# Minibinder variants against mitochondrial rRNA methyltransferase 2

The binder covers a mostly helical surface of mitochondrial rRNA methyltransferase 2 from Pentapetalae, where hydrophobic side chains lie among charged ones.

Target sequence: MSGAGVPDFFYREAQRLGYVARSAFKLLQIQKQYKLIKPGSSVLDLGCAPGAWLQVACQSLGPLRSGGIVVGMDIKKVKVPPQCDSRVQTIAADVLNFPRQKIRELSPQQLGFSVILSDMCHSVSGITTRDAALSAELGMRALDLAVGQAAISQSPNDDDGGPNESRPGVLRHGGHLVIKLLESEDAQDFARICKPIFNKASWLRPKATRPSSREIYLICQGFR

Starting binder: SLEIMEFTLLKQFAFRQWFVEYLRALARAHGGSPKAAAMAREFLRKVIQTRRDITEVQRRLAQ

The 63-residue binder meets this surface with two helices. Below, residues numbered up to 63 are the binder's, and higher numbers are the target's. Each candidate is made from and compared with the parent, the best design so far. All structures and outcomes are computed predictions, with no experiment behind them.

## 1. K11M/L26V

K11M/L26V makes predicted binding much weaker. In the parent, K11 on helix 1 lies against the target's A133 and L134 and forms a salt bridge with E137, while L26 rests on P196. Methionine removes the charge and valine shortens the reach. Either could matter, but the candidate cannot be placed reliably on the target.

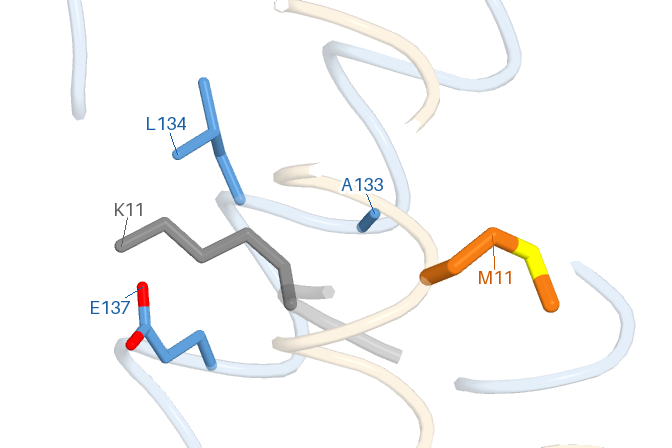
K11M laid onto the parent's pose, with the old side chain gray, the new one orange and target residues A133, L134 and E137 blue. Throughout, dashed lines are the polar contacts of just the one model drawn; the discussion ignores those that don't recur across predictions.

## 2. K11I/A25P/L26F

With K11I/A25P/L26F, predicted binding is far weaker, and no dependable complex emerges. Isoleucine cannot pair with the target's E137, and phenylalanine adds bulk where L26 meets P196. A25 only grazes Q149, but proline there could distort helix 1. The three effects cannot be separated.

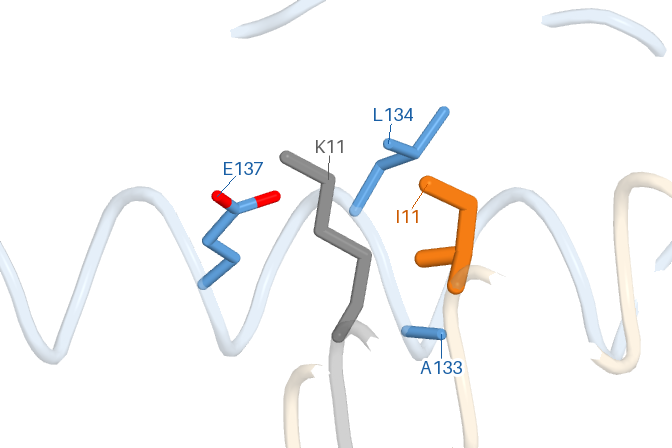
K11I beside target residues A133, L134 and E137.

## 3. Y22W/L26Q

Y22W/L26Q weakens predicted binding. Tryptophan keeps the tyrosine's contacts with the target's V147, Q149 and I197, whereas glutamine loses the leucine's hold on P196. Losing that nonpolar contact may outweigh a new one between binder M39 and I193, although the larger ring at 22 could also contribute.

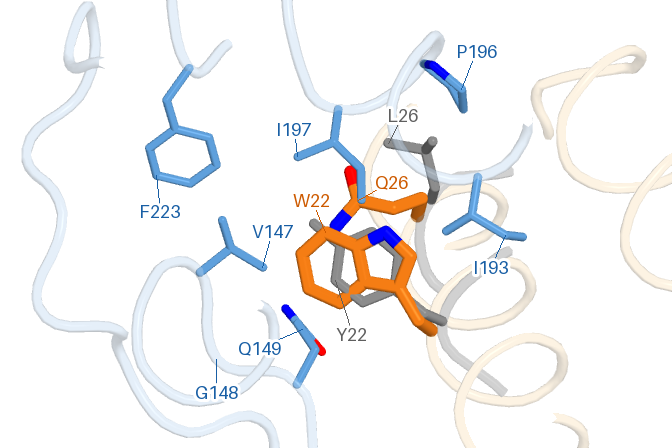
Y22W and L26Q among target residues including V147, Q149, P196 and I197.

## 4. Y22L

Y22L alone leaves predicted binding much weaker. The parent's tyrosine extends from helix 1 to the target's V147, Q149 and I197. The candidate's placement is uncertain, but the result suggests that hydrophobicity is not enough here: leucine lacks the reach, flat ring and hydroxyl of tyrosine.

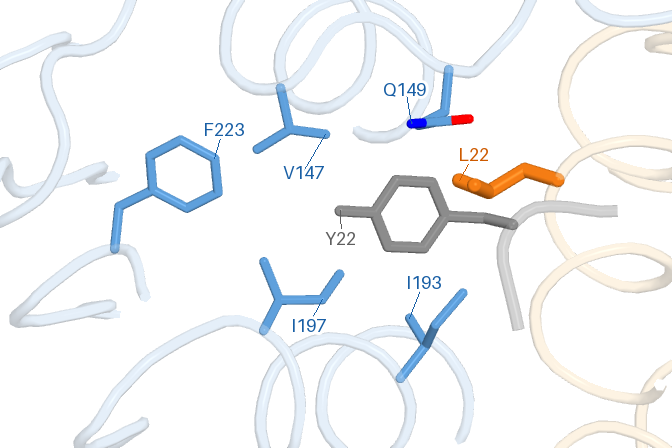
Y22L laid onto the parent's pose near target residues V147, Q149, I193 and I197.

## 5. F7Y/K11Q

For F7Y/K11Q, predicted binding drops sharply. F7 sits against the target's R130 and L134, which the more polar tyrosine only brushes. Glutamine at 11 loses the salt bridge and makes just glancing contact with A133 and E137. The early turns of helix 1 seem to loosen their grip, through either mutation or both.

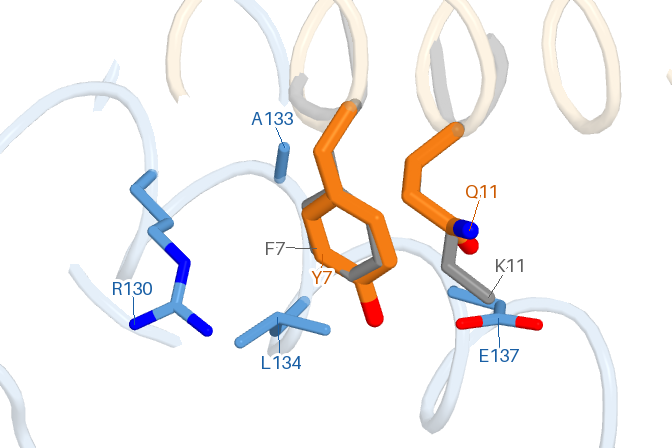
F7Y and K11Q with target residues R130, A133, L134 and E137.

## 6. K46E

K46E, a charge reversal on helix 2, gives much weaker predicted binding. Lysine pairs with the target's D189 while lying near the like-charged R192. Glutamate does the opposite, pairing with R192 close to D189. Binder R16 picks up a bridge to D189, and F15 loses A133 and E137. The exchange is probably unequal because this region, which also holds E185 and D186, is acidic overall.

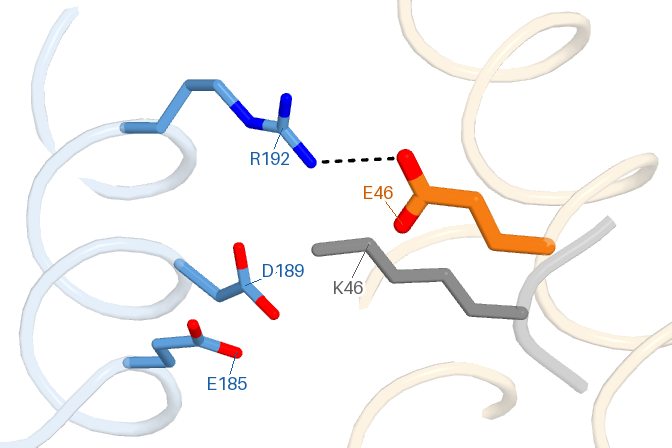
K46E with target residues E185, D189 and R192.

## 7. A14R/R16K/Q49R

A14R/R16K/Q49R is predicted to bind far more weakly. Neither A14 nor Q49 has a steady target partner in the parent, while R16 forms a salt bridge with D186. Lysine keeps that charge but has a different reach and hydrogen-bonding geometry. With no trustworthy structure for the candidate, the contacts leave the loss unexplained.

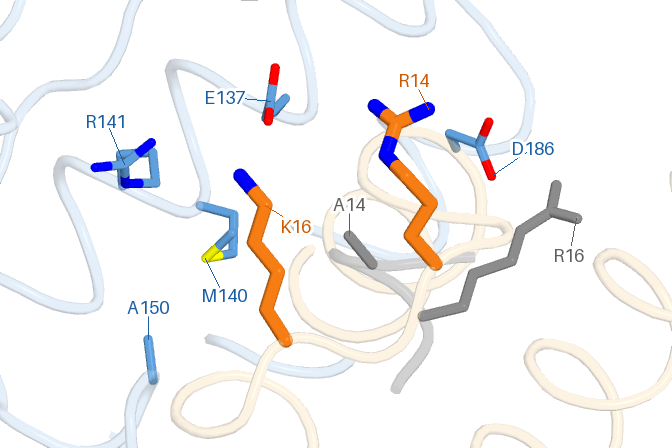
R16K and A14R laid onto the parent's pose near target residues E137, M140, R141 and D186.

## 8. F15N/W18S/F43S

After F15N/W18S/F43S, predicted binding is much weaker. In the parent, F15 spans the target's A133, A136, E137, M140 and D186. W18 lies among M140, L143, V147 and I193 and hydrogen-bonds to D144, and F43 on helix 2 leans on D189. Swapping all three rings for small polar groups presumably removes much of the buried surface, and the candidate has no well-defined position.

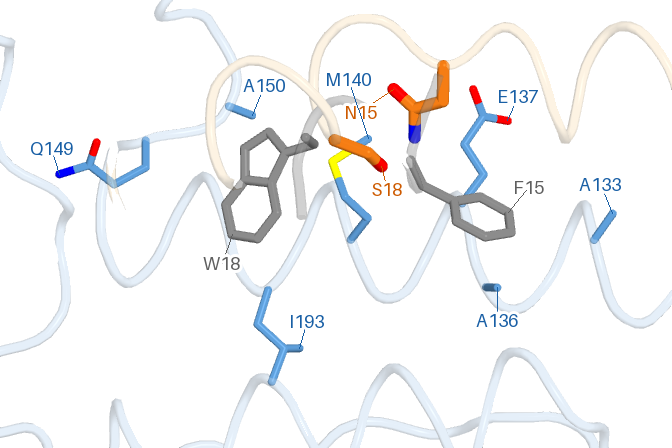
W18S and F15N laid onto the parent's pose near target residues A133, A136, E137, M140 and I193.

## 9. I4M/E42K/F43L

I4M/E42K/F43L greatly weakens predicted binding. M4 keeps the target's I127 and adds R130, and L43 keeps D189 and adds I193. However, K42 replaces a salt bridge to R192 with a like-charge encounter, and the hydrogen bonds from Q12 to D186 and W18 to D144 disappear. Repulsion is a plausible cause, though E42K is not tested alone.

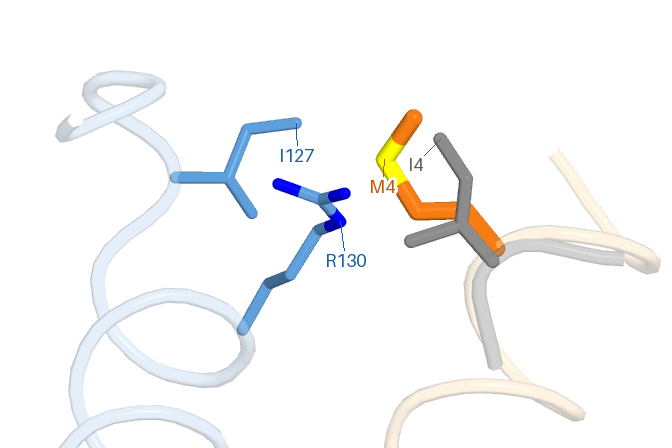
I4M next to target residues I127 and R130.

## 10. F19L/A25S

F19L/A25S makes predicted binding much stronger, and this candidate becomes the parent. Leucine, in the middle of helix 1, retains the target's D189 and I193 but gives up F190, which binder F15 and W18 now reach. F43 gains R192, while F15 leaves A133 and E137 and Q12 loses its bond to D186. Serine, like alanine, only skims Q149. The smaller residue at 19 may let its neighbors settle more snugly, but neither mutation is isolated.

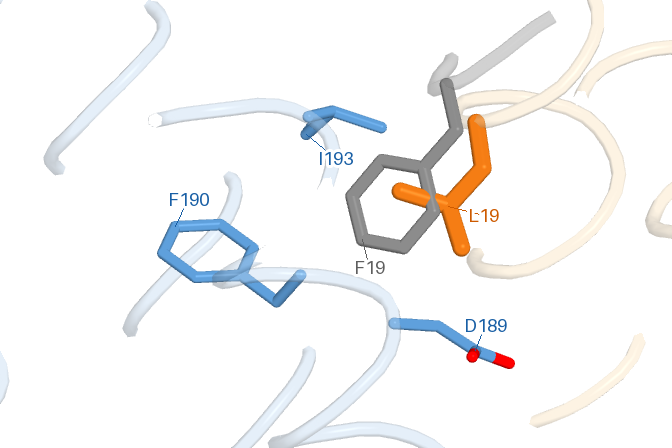
F19L with target residues D189, F190 and I193.

## 11. M39I

M39I leaves predicted binding essentially unchanged, so the parent stays. Methionine on helix 2 lies along the target's R192, which the shorter, branched isoleucine hardly reaches. That contact appears to contribute little.

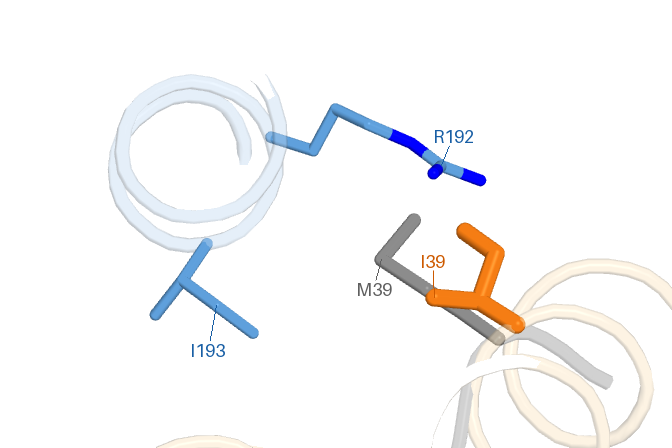
M39I near target residues R192 and I193.

## 12. W18K

With W18K, predicted binding is stronger, and the mutation is carried forward. The parent's tryptophan contacts the target's M140, L143, F190 and I193. Lysine keeps only M140 of these but forms a salt bridge with D144. Meanwhile binder L19 gains M140 and F190, and E21 hydrogen-bonds to Q149. Lysine seems to suit this boundary, with its carbon chain on the hydrophobic patch and its charge at the acidic rim.

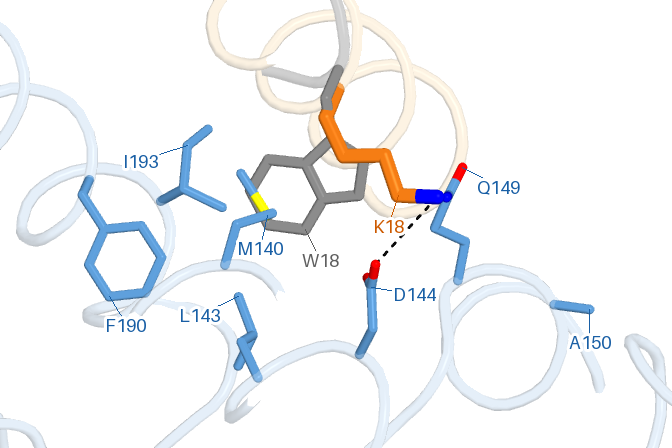
W18K among target residues including M140, L143, D144, F190 and I193.

## 13. K18Q/L19K/A29E

K18Q/L19K/A29E brings a large fall in predicted binding. Q18 still touches the target's M140 but loses the D144 bridge. K19 bonds to the side chain and backbone of D186 while giving up M140 and F190. E29 loses the alanine's contact with I152, and L26 also parts from I152. The new polar bonds apparently cannot repay these combined losses.

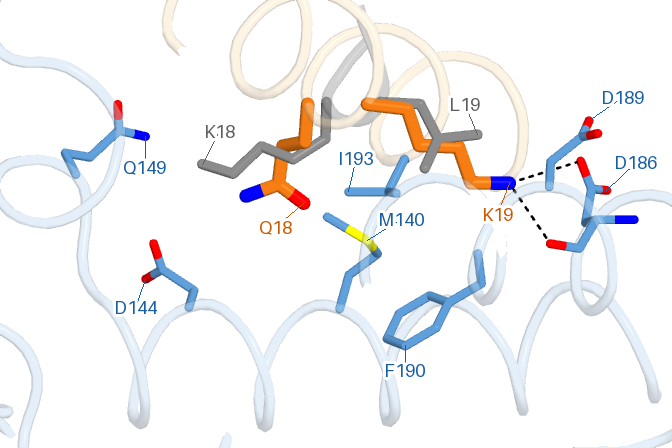
L19K and K18Q with target residues including M140, D144, D186 and F190.

## 14. L23A/S25A/A36Y

L23A/S25A/A36Y strengthens predicted binding and becomes the parent. A23 gives up the leucine's contact with the target's I193. Alanine, restored at 25, sits against Q149, I152 and S153, which serine only grazes, and Y36 reaches from helix 2 to P196, where alanine has no steady contact. Y22 trades its V147 contact for a hydrogen bond to the G148 backbone, and L19 loses F190. A closer fit at this end may explain the gain, though no single mutation can be credited.

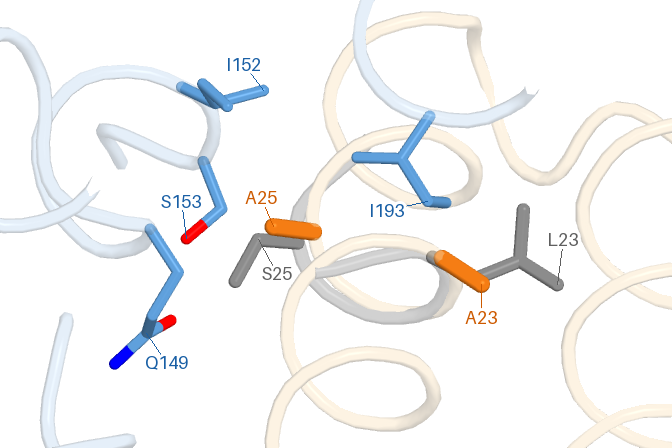
S25A and L23A with target residues Q149, I152, S153 and I193.

## 15. K11L/K18H

For K11L/K18H, predicted binding is far weaker, with no reliable arrangement on the target. The parent's lysines bridge to E137 and D144. Leucine is uncharged and histidine is shorter and mostly neutral, so both pairings are probably lost.

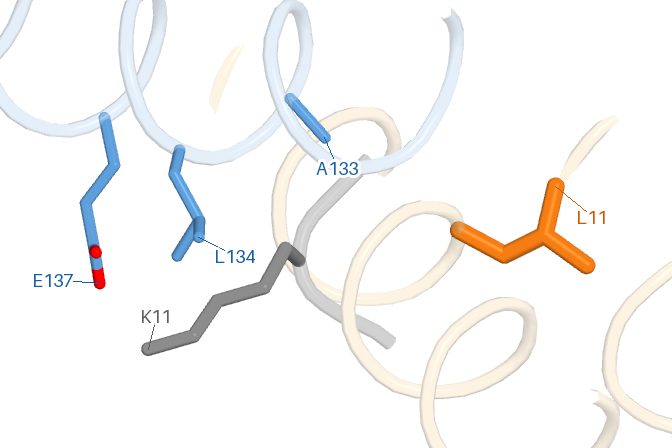
K11L laid onto the parent's pose beside target residues A133, L134 and E137.

## 16. K18R/E21Q

K18R/E21Q is about level with the parent in predicted binding and is not kept. Arginine preserves both the contact with the target's M140 and the bridge to D144. Q21 leaves Q149 and lightly touches Q154, while Y22 regains V147 but loses its G148 hydrogen bond and its packing against G148 and Q149. Either long, positive side chain seems able to serve at 18.

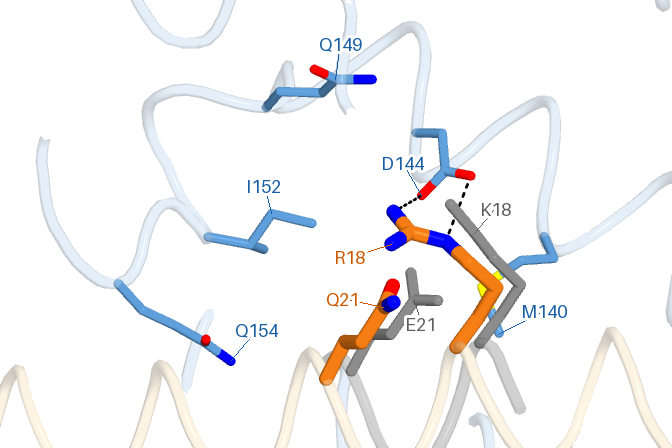
K18R and E21Q with target residues M140, D144, Q149, I152 and Q154.

## The best design

Candidate 14 ranks best overall. It differs from the start by W18K/F19L/L23A/A36Y, its predicted binding is much stronger, and its interface is modelled with confidence.

Final sequence: SLEIMEFTLLKQFAFRQKLVEYARALARAHGGSPKYAAMAREFLRKVIQTRRDITEVQRRLAQ

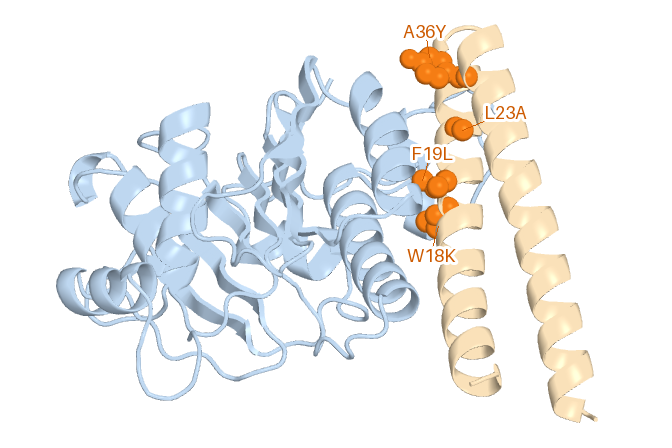
The whole final complex, with the target pale blue, the binder pale orange and side chains that differ from the start as orange spheres.

## What this target wants from a binder

The predictions favor a hydrophobic center on helix 1, with F15 and L19 together covering the target's M140, F190 and I193, and F43 supporting them from helix 2. Position 22 does best with tyrosine, which in the final model fits among nonpolar residues and hydrogen-bonds to D144 and the backbone of G148 and Q149. Toward the ends of the site, the preferred design has F7 against R130 and L134, small alanines at 25 and 29 beside I152, and L26 and Y36 on P196.

Around that center, the predictions favor complementary charges: K11 for the target's E137, R16 for D186, lysine or arginine at 18 for D144, K46 for E185 and D189, and E42 for R192. Single mutations support this at 18 and 46, while the other pairings rest on combined changes.

The clearest things to avoid are an acidic residue at 46 and leucine at 22. Candidates that neutralize K11, put lysine at 19 or 42, place proline within helix 1, or replace several interface aromatics with small polar residues also have much weaker predicted binding, although each carries more than one mutation.